# Tuning a nanobody against a WYL domain-containing protein

A phenylalanine sits on a strand of the target, a WYL domain-containing protein, in a site that mixes nonpolar side chains with polar and charged ones. The binder facing it is a nanobody. None of these binders has been made or tested, so structures and binding effects alike are computed predictions.

Target sequence: MSSTYELIARAIIERQQVLCFYQGHPRAICPAILGHTNGQEYTLAFQFAGGSSKGLPPEGEWKCFKLAEMSNVELRIGEWHEGSSHRERQQCVKVVDLDVNPFSPYEPRRRVQSKSRSVRPKP

Starting nanobody: QVQLVESGGGLVQAGGSLRLSCAASRYISNVYAMAWFRRAPGKEREFVAAIFPSNDNTYYADSVKGRFTISRDHAKNTVSLQMNSLRPEDTAVYYCAIIAVTDTGNSVGLKTYWGQGTRVTVSA

The two are predicted to dock like this:
């Protein structure tokens, strides 16, 4: 597992914001799902600030990040953005290791410590 | 308001070298990244190189790796790009960018300050 993988896993467990540089754009994201697709590390994350090649909508956007392409990953304590629902089966992470949702429909392979896994609905 | 000013552009023959520099008119706090982008005629702006002040790690576009070196002056918010083994396809306007974290309480923001650009022309 890469050092980036360990940082993203920690961000999911602790519900921390992540700053990174990805495909030429600075990004602020809240990772929700971490795992593997075709042997490569991926995370499904909600991007709430920064840029992208087509521009980021004001409300933010769910995006698929290949960990090997993430540069200078930094964790931040701050408001955790749940984003819109992603209850439909996501295609980004085929083998799910971690999910911020303790009732994940994807049967994550790693057990998250129970005291740090709660995802609370926002009012 | 903050202005970034690039310098060091010009006309050079293929195989030659140039050094670009960029300075901010005022101090910028909470800098996450310093970067160079370029725009060739008729093309979209593309990433060239970045340096991260927290650890001085550097990243390069594949097209320039091994030929270009990004660096910064730790005492000043200045960033430089040493361009060696220049090719005609490196001809572009080069833009300095500084990416800063803005904390608005509800969310973190990212603000990119852009320079006006400096022209680099590489003749065959």
């Amino acid at each position: 597992m890469s050092s980036t993988y360990e940082l993203i896993a920690r961000a999911i467990i602790e519900r921390q914001q992540v700053l990174c540089f990805y495909q030429g754009h600075p990004r602020a994201i809240c990772p929700a799902i971490l795992g593997h697709t075709n042997g490569q590390e991926y995370t499904l994350a909600f991007q709430f600030a920064g840029g992208s090649s087509k521009g980021l909508p004001p409300e933010g956007e769910w995006k698929c990040f290949k960990l090997a392409e993430m540069s200078n990953v930094e964790l931040r304590i701050g408001e955790w953005h749940e984003g819109s629902s992603h209850r439909e089966r996501q295609q980004c992470v085929k083998v799910v290791d971690l999910d911020v949702n303790p009732f994940s429909p994807y049967e994550p392979r790693r057990r998250v410590q129970s005291k740090s896994r709660s995802v609370r609905p926002k009012p | 308001q903050v202005q970034l000013v690039e310098s060091g552009g010009g006309l050079v023959q293929a195989g030659g070298s140039l050094r670009l520099s960029c300075a901010a008119s005022r101090y910028i706090s909470n800098v996450y990244a310093m970067a160079w982008f370029r725009r060739a005629p008729g093309k979209e702006r593309e990433f060239v190189a970045a340096i991260f002040p927290s650890n001085d790690n550097t990243y390069y576009a594949d097209s320039v790796k091994g030929r270009f070196t990004i660096s910064r002056d730790h005492a000043k918010n200045t960033v430089s790009l040493q361009m060696n083994s220049l090719r005609p396809e490196d001809t572009a306007v080069y833009y300095c960018a500084i990416i800063a974290v803005t904390d608005t309480g509800n969310s973190v923001g990212l603000k990119t300050y852009w320079g006006q650009g400096t022209r680099v022309t590489v003749s065959a």

Numbering runs sequentially along each chain, not by an antibody scheme. At the start, binder Phe47 and Phe52 rest against that phenylalanine, target Phe21. Binder Tyr32 hydrogen-bonds to the target backbone, and binder Asp103 forms a salt bridge with target Arg76.

All replacements are in the binder. Each mutant is built from and compared with the parent sequence, meaning the best design so far.

## p.Phe52Leu

In what direction, if any, would p.Phe52Leu move binding to the target?

Prediction: Downward, so the parent sequence stays.

In CDR2, Phe52 lies against target Phe21 and Asn72. With leucine, the binder cannot be placed reliably. Leucine is still hydrophobic, so the loss may reflect the size and flat face of the missing ring.

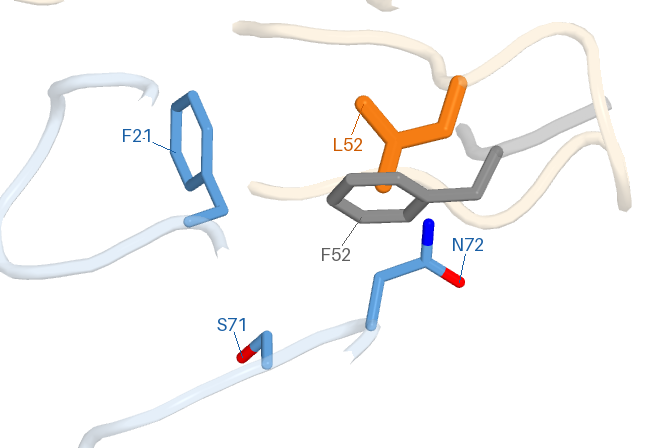
Position 52 in p.Phe52Leu, with the old side chain gray, the new one orange, and target Phe21, Ser71 and Asn72 blue. Here and below, any dashes link polar atoms that lie close in one sampled model; a bond that most other predictions lack is treated as absent in the text.

## p.Tyr32Ser and p.Val108Trp

Would p.Tyr32Ser with p.Val108Trp likely compromise the binder's hold on the target?

Prediction: Yes, it likely would. Neither is kept.

Tyr32 in CDR1 touches target Leu19, Cys20 and Glu74, while Val108 in CDR3 meets target Leu19, Phe48 and Arg76. The mutant has no dependable pose. Serine may leave a gap and tryptophan may crowd its neighbours, but their effects cannot be separated.

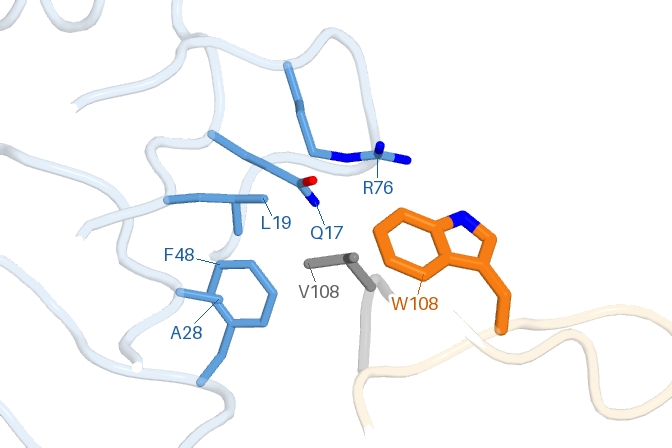
An overlay of p.Val108Trp near target Gln17, Leu19, Ala28, Phe48 and Arg76.

## p.Ile99Tyr, p.Val101Ile and p.Ser107Asp

Do p.Ile99Tyr, p.Val101Ile and p.Ser107Asp together favour binding or disfavour it?

Prediction: They favour it strongly. All three enter the parent sequence.

Within CDR3, Tyr99 keeps isoleucine's contact with target Pro26. Ile101 settles against target Leu19 and Arg76, which the shorter valine only grazes. Ser107 skims target Phe48, Glu79 and His81, and Asp107 only the last of these.

Elsewhere, binder Tyr32 and Ala33 reach target Pro26 and binder Phe37 reaches target His25, while binder Val108 eases off target Arg76. Fuller nonpolar packing is a plausible cause, though no single replacement can take the credit.

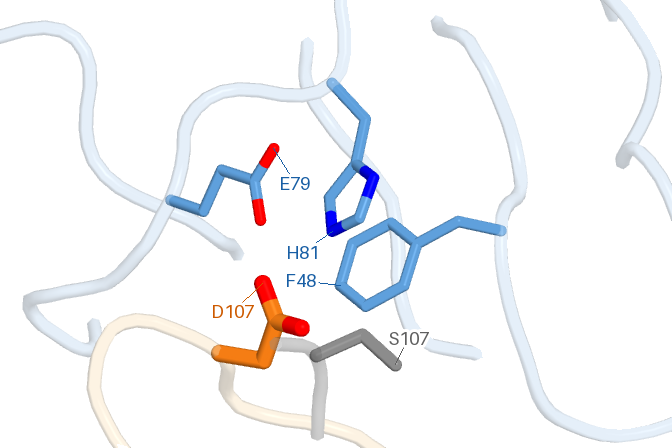
The p.Ser107Asp replacement beside target Phe48, Glu79 and His81.

## p.Phe52Asn and p.Tyr99His

Would you rate p.Phe52Asn with p.Tyr99His as positive, negative or null for affinity?

Prediction: Strongly negative, most likely. The parent sequence stands.

Asn52 hydrogen-bonds to target Asn72 but gives up the ring's contact with target Phe21. His99 still meets target Pro26, although binder Ala33 no longer does. The new polar bond seems poor compensation for aromatic packing, but histidine may share the blame.

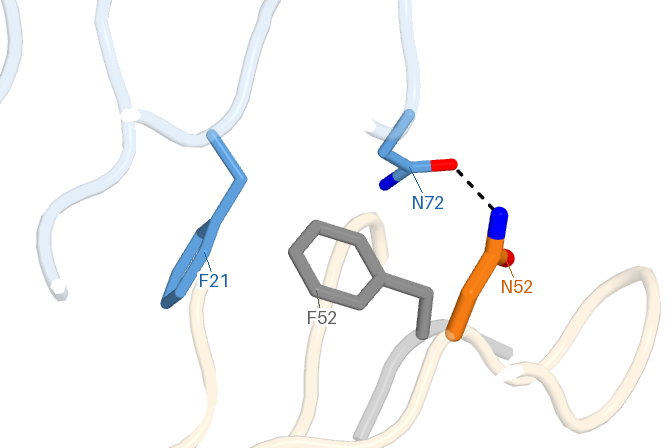
The p.Phe52Asn replacement with target Phe21 and Asn72.

## p.Val108Gly

Does the p.Val108Gly mutant bind the target less well than the parent sequence?

Prediction: No, it binds better, and it becomes the parent sequence.

By now Val108 only brushes target Gln17, Phe48, Arg76 and His81. Glycine stays faintly in touch with target Phe48 and His81, and binder Leu110 leaves target Pro26. These contacts do not explain the gain. Perhaps glycine's small size and flexible backbone let CDR3 settle more comfortably.

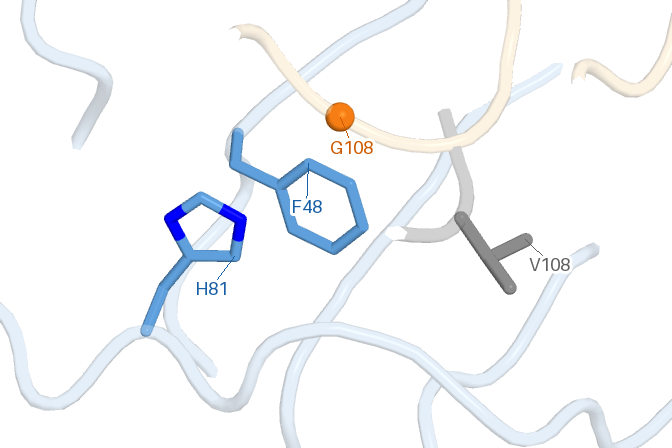
An overlay of p.Val108Gly near target Phe48 and His81.

## p.Tyr32Phe, p.Tyr59Leu and p.Ile101Val

Which way, if any, would p.Tyr32Phe, p.Tyr59Leu and p.Ile101Val move binding?

Prediction: Sharply downward. None is carried forward.

Lacking tyrosine's hydroxyl, Phe32 makes no hydrogen bonds to the backbone of target Cys20 and Asn72, and it also loses target Pro26. In CDR2, Leu59 retains target Phe21 but drops tyrosine's contact with target Ser71 and hydrogen bond to target Asn72. Val101 keeps target Arg76 but falls short of target Leu19. Any of these losses could contribute.

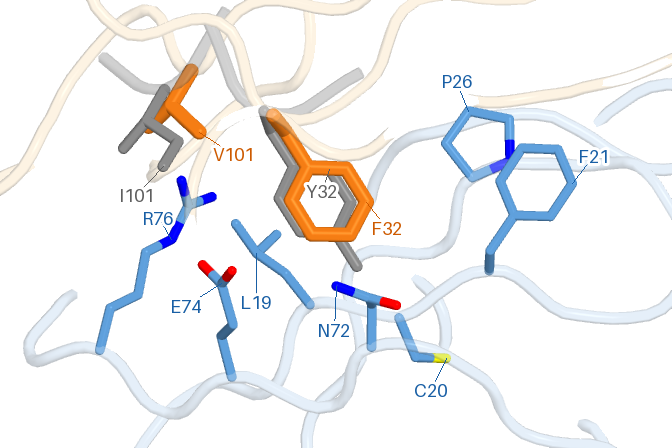
The p.Tyr32Phe and p.Ile101Val replacements among target Leu19, Cys20, Pro26, Asn72 and Arg76.

## p.Ala33Gly and p.Thr102Pro

Would p.Ala33Gly with p.Thr102Pro likely weaken the binder's hold?

Prediction: Yes, and severely. Both are set aside.

Glycine removes the CDR1 methyl group that rests on target Pro26. In CDR3, the backbone hydrogen bond between Thr102 and target Arg76 disappears, possibly because proline restricts the backbone and has no amide hydrogen to donate. Neither new residue keeps a lasting target contact.

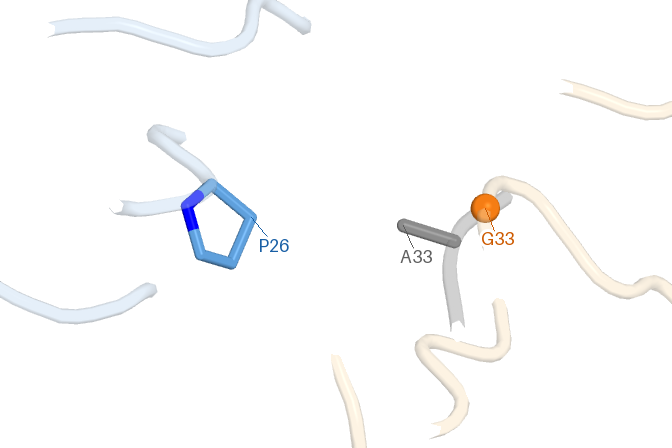
The p.Ala33Gly replacement next to target Pro26.

## p.Tyr32Phe, p.Ala50Arg and p.Asn106Ser

Does combining p.Tyr32Phe, p.Ala50Arg and p.Asn106Ser favour binding or disfavour it?

Prediction: It disfavours it heavily, leaving the parent sequence unchanged.

In the parent sequence, Tyr32 bonds to the target backbone, Ala50 in CDR2 sits against target Phe21, and Asn106 in CDR3 grazes target Glu79. No trustworthy pose emerges for the mutant. A long, charged arginine may fit badly against the target's ring, and the lost hydroxyl may add to the cost.

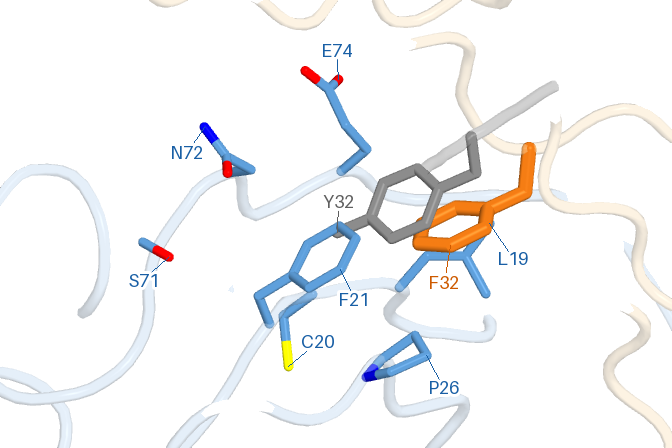
The p.Tyr32Phe replacement with target Leu19, Cys20, Phe21, Asn72 and Glu74.

## p.Lys111Pro

Is p.Lys111Pro positive, negative or null for affinity?

Prediction: Null, most likely. Lysine stays.

Neither residue at this CDR3 position engages the target steadily, yet the binder moves. Its Phe52 gains target Cys20 and Pro26 as its Tyr32 loses them, so gains and losses may roughly cancel.

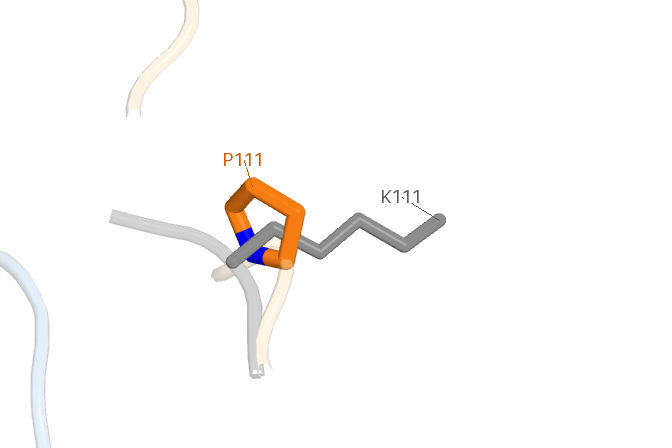
An overlay of p.Lys111Pro, with no target residue near enough to draw.

## p.Ile101Leu and p.Leu110Phe

Does the mutant with p.Ile101Leu and p.Leu110Phe bind less well than the parent sequence?

Prediction: No, about as well, but it is not adopted.

Leu101 keeps target Leu19 and loses target Arg76. In CDR3, Leu110 covers target Leu19, Arg27 and Ala28, whereas Phe110 covers target Pro26, Arg27 and Gly50. The binder repositions, apparently accommodating different hydrophobic shapes without net benefit.

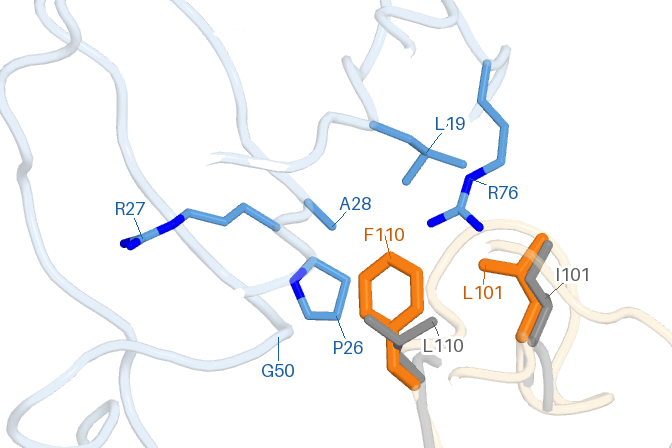
An overlay of p.Ile101Leu and p.Leu110Phe near target Leu19, Pro26, Arg27, Ala28, Gly50 and Arg76.

## p.Tyr32Phe and p.Tyr59Arg

In what direction, if any, would p.Tyr32Phe with p.Tyr59Arg move binding?

Prediction: It stays about where it is, and the parent sequence is retained.

Phe32 loses the bonds to the target backbone, and Arg59 keeps only target Phe21. However, the binder sits differently, bringing Phe32 against target Arg27, Ala28, Ala49 and Gly50 as well as Leu19 and Pro26. This fresh packing may offset the losses, suggesting that the hydroxyl's value depends on the pose.

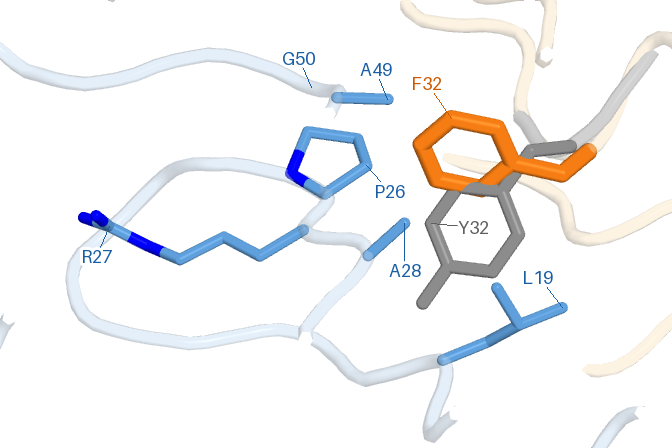
An overlay of p.Tyr32Phe near target Leu19, Pro26, Arg27, Ala28, Ala49 and Gly50.

## p.Ser54Arg and p.Asn55Gln

Would p.Ser54Arg with p.Asn55Gln likely compromise the binder's hold?

Prediction: Unlikely; the hold would probably tighten. Both join the parent sequence.

In CDR2, Arg54 replaces serine's hydrogen bond to target Glu74 with a salt bridge. Gln55 preserves asparagine's bond to target Asn72 and also bonds to target Glu74. Binder Asn57 and Tyr59 add hydrogen bonds to target Asn72 and Ser71, respectively. Longer reach and complementary charge seem to suit this polar patch.

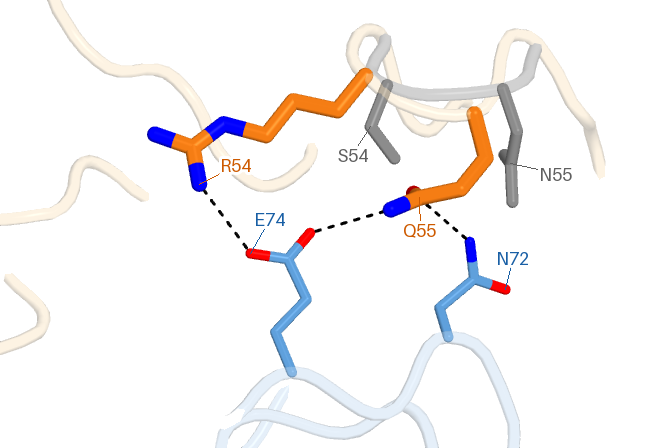
The p.Ser54Arg and p.Asn55Gln replacements with target Asn72 and Glu74.

## p.Asp103Asn and p.Asp107Ser

Do p.Asp103Asn and p.Asp107Ser favour binding or disfavour it?

Prediction: Neither, it seems. Both aspartates remain.

Neutral Asn103 in CDR3 loses the salt bridge and merely brushes target Arg76. Position 107 has no persistent target contact with either residue. The bridge may be worth little, as is common where water competes for the charges.

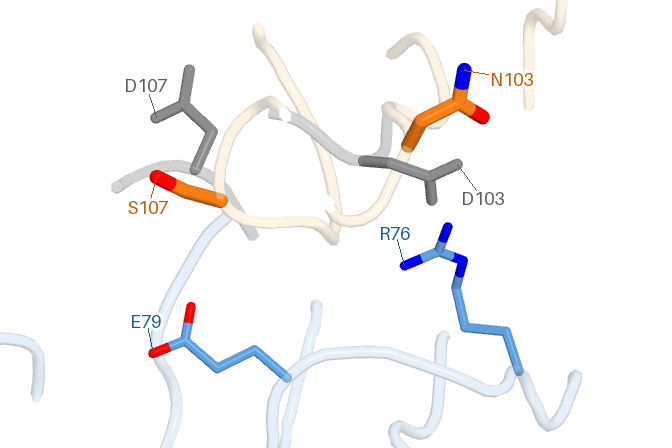
The p.Asp103Asn and p.Asp107Ser replacements with target Arg76 and Glu79.

## p.Tyr99Asp and p.Gly108Leu

How does p.Tyr99Asp with p.Gly108Leu rate for affinity: positive, negative or null?

Prediction: Very negative, most likely. Neither is kept.

Asp99 still touches target Pro26, but offers a charge in place of a ring. Gly108, whose backbone now hydrogen-bonds to target Gln17, gives way to a leucine that lacks this bond and lies against target Ala28, Phe48 and Arg76. Binder Tyr32 and Ala33 also change partners. Charge beside the proline, bulk in the loop, or both may outweigh the added packing.

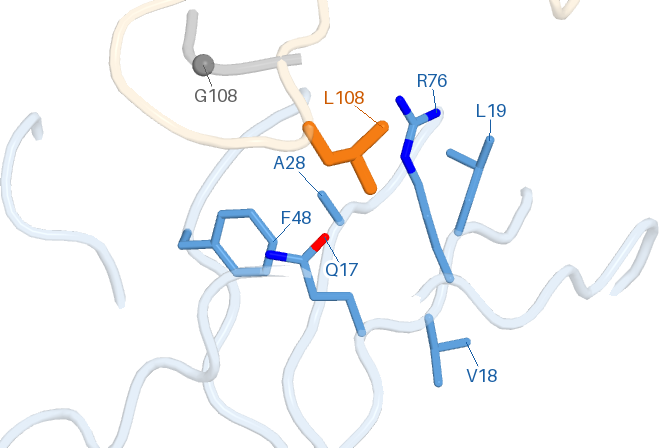
An overlay of p.Gly108Leu near target Gln17, Ala28, Phe48 and Arg76.

## p.Phe52Thr

Does the p.Phe52Thr mutant bind less well than the parent sequence?

Prediction: Yes, far less well. Phenylalanine stays.

Without the ring that meets target Phe21 and Asn72, the binder finds no reliable placement. Short, branched threonine probably cannot span the same surface.

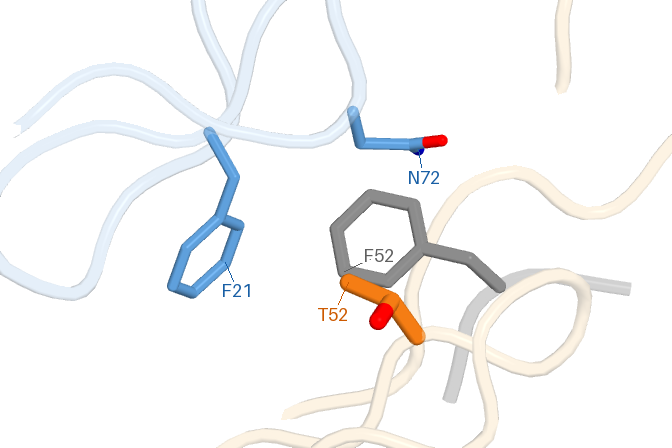
The p.Phe52Thr replacement beside target Phe21 and Asn72.

## p.Phe52Leu and p.Leu110Ile

Which way, if any, would p.Phe52Leu with p.Leu110Ile move binding?

Prediction: Steeply downward, so the parent sequence stands.

Here Leu52 does retain target Phe21 and Asn72. Ile110 keeps target Leu19 and Ala28 but loses target Arg27, and binder Tyr32 and Gln55 let go of target Glu74. Leucine may fit less snugly than the ring despite having the same neighbours, though the altered branching at 110 could also matter.

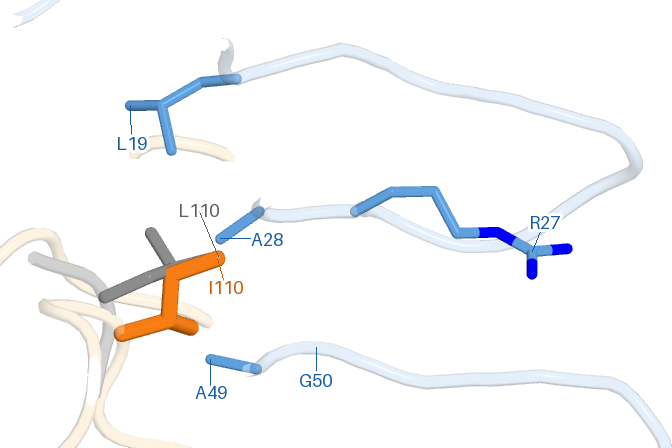
The p.Leu110Ile replacement with target Leu19, Arg27, Ala28, Ala49 and Gly50.

## What the target wants from a binder

The best design carries p.Ser54Arg, p.Asn55Gln, p.Ile99Tyr, p.Val101Ile, p.Ser107Asp and p.Val108Gly. It is predicted to bind far better than the starting nanobody, and its interface is modelled with confidence.

Final sequence: QVQLVESGGGLVQAGGSLRLSCAASRYISNVYAMAWFRRAPGKEREFVAAIFPRQDNTYYADSVKGRFTISRDHAKNTVSLQMNSLRPEDTAVYYCAIYAITDTGNDGGLKTYWGQGTRVTVSA

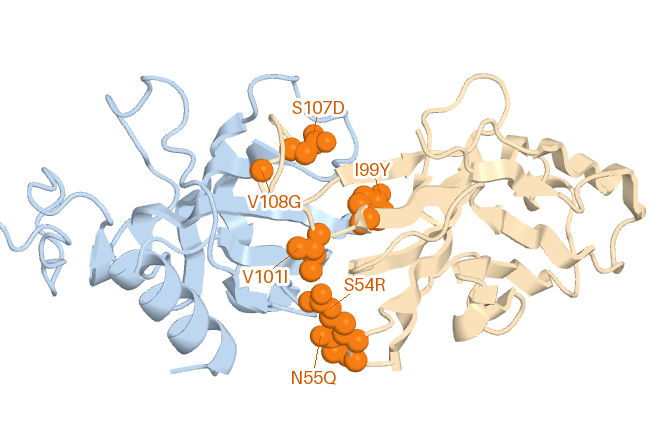
The whole final complex, with the target pale blue, the binder pale orange, and side chains that differ from the start as orange spheres.

The predictions favour an aromatic and nonpolar core. Binder Phe52 against target Phe21 has the clearest support, with binder Phe47, Ala50 and Tyr59 meeting the same ring. Mutants with combined replacements point to binder Ala33 and Tyr99 at target Pro26, and to hydrophobic residues at binder 101 and 110 near target Leu19. Binder Tyr32 supplies packing and bonds to the target backbone, and phenylalanine there breaks even only in a shifted pose.

Around this core, the predictions favour binder Arg54 and Gln55 as a positive charge and a long polar side chain facing target Glu74, together with glycine at binder 108. The charges at binder 103, 107 and 111 appear dispensable. The computed results argue against removing the ring at 52 and, less certainly, against bulk at 108, charge at 50 or 99, and pairing glycine at 33 with proline at 102.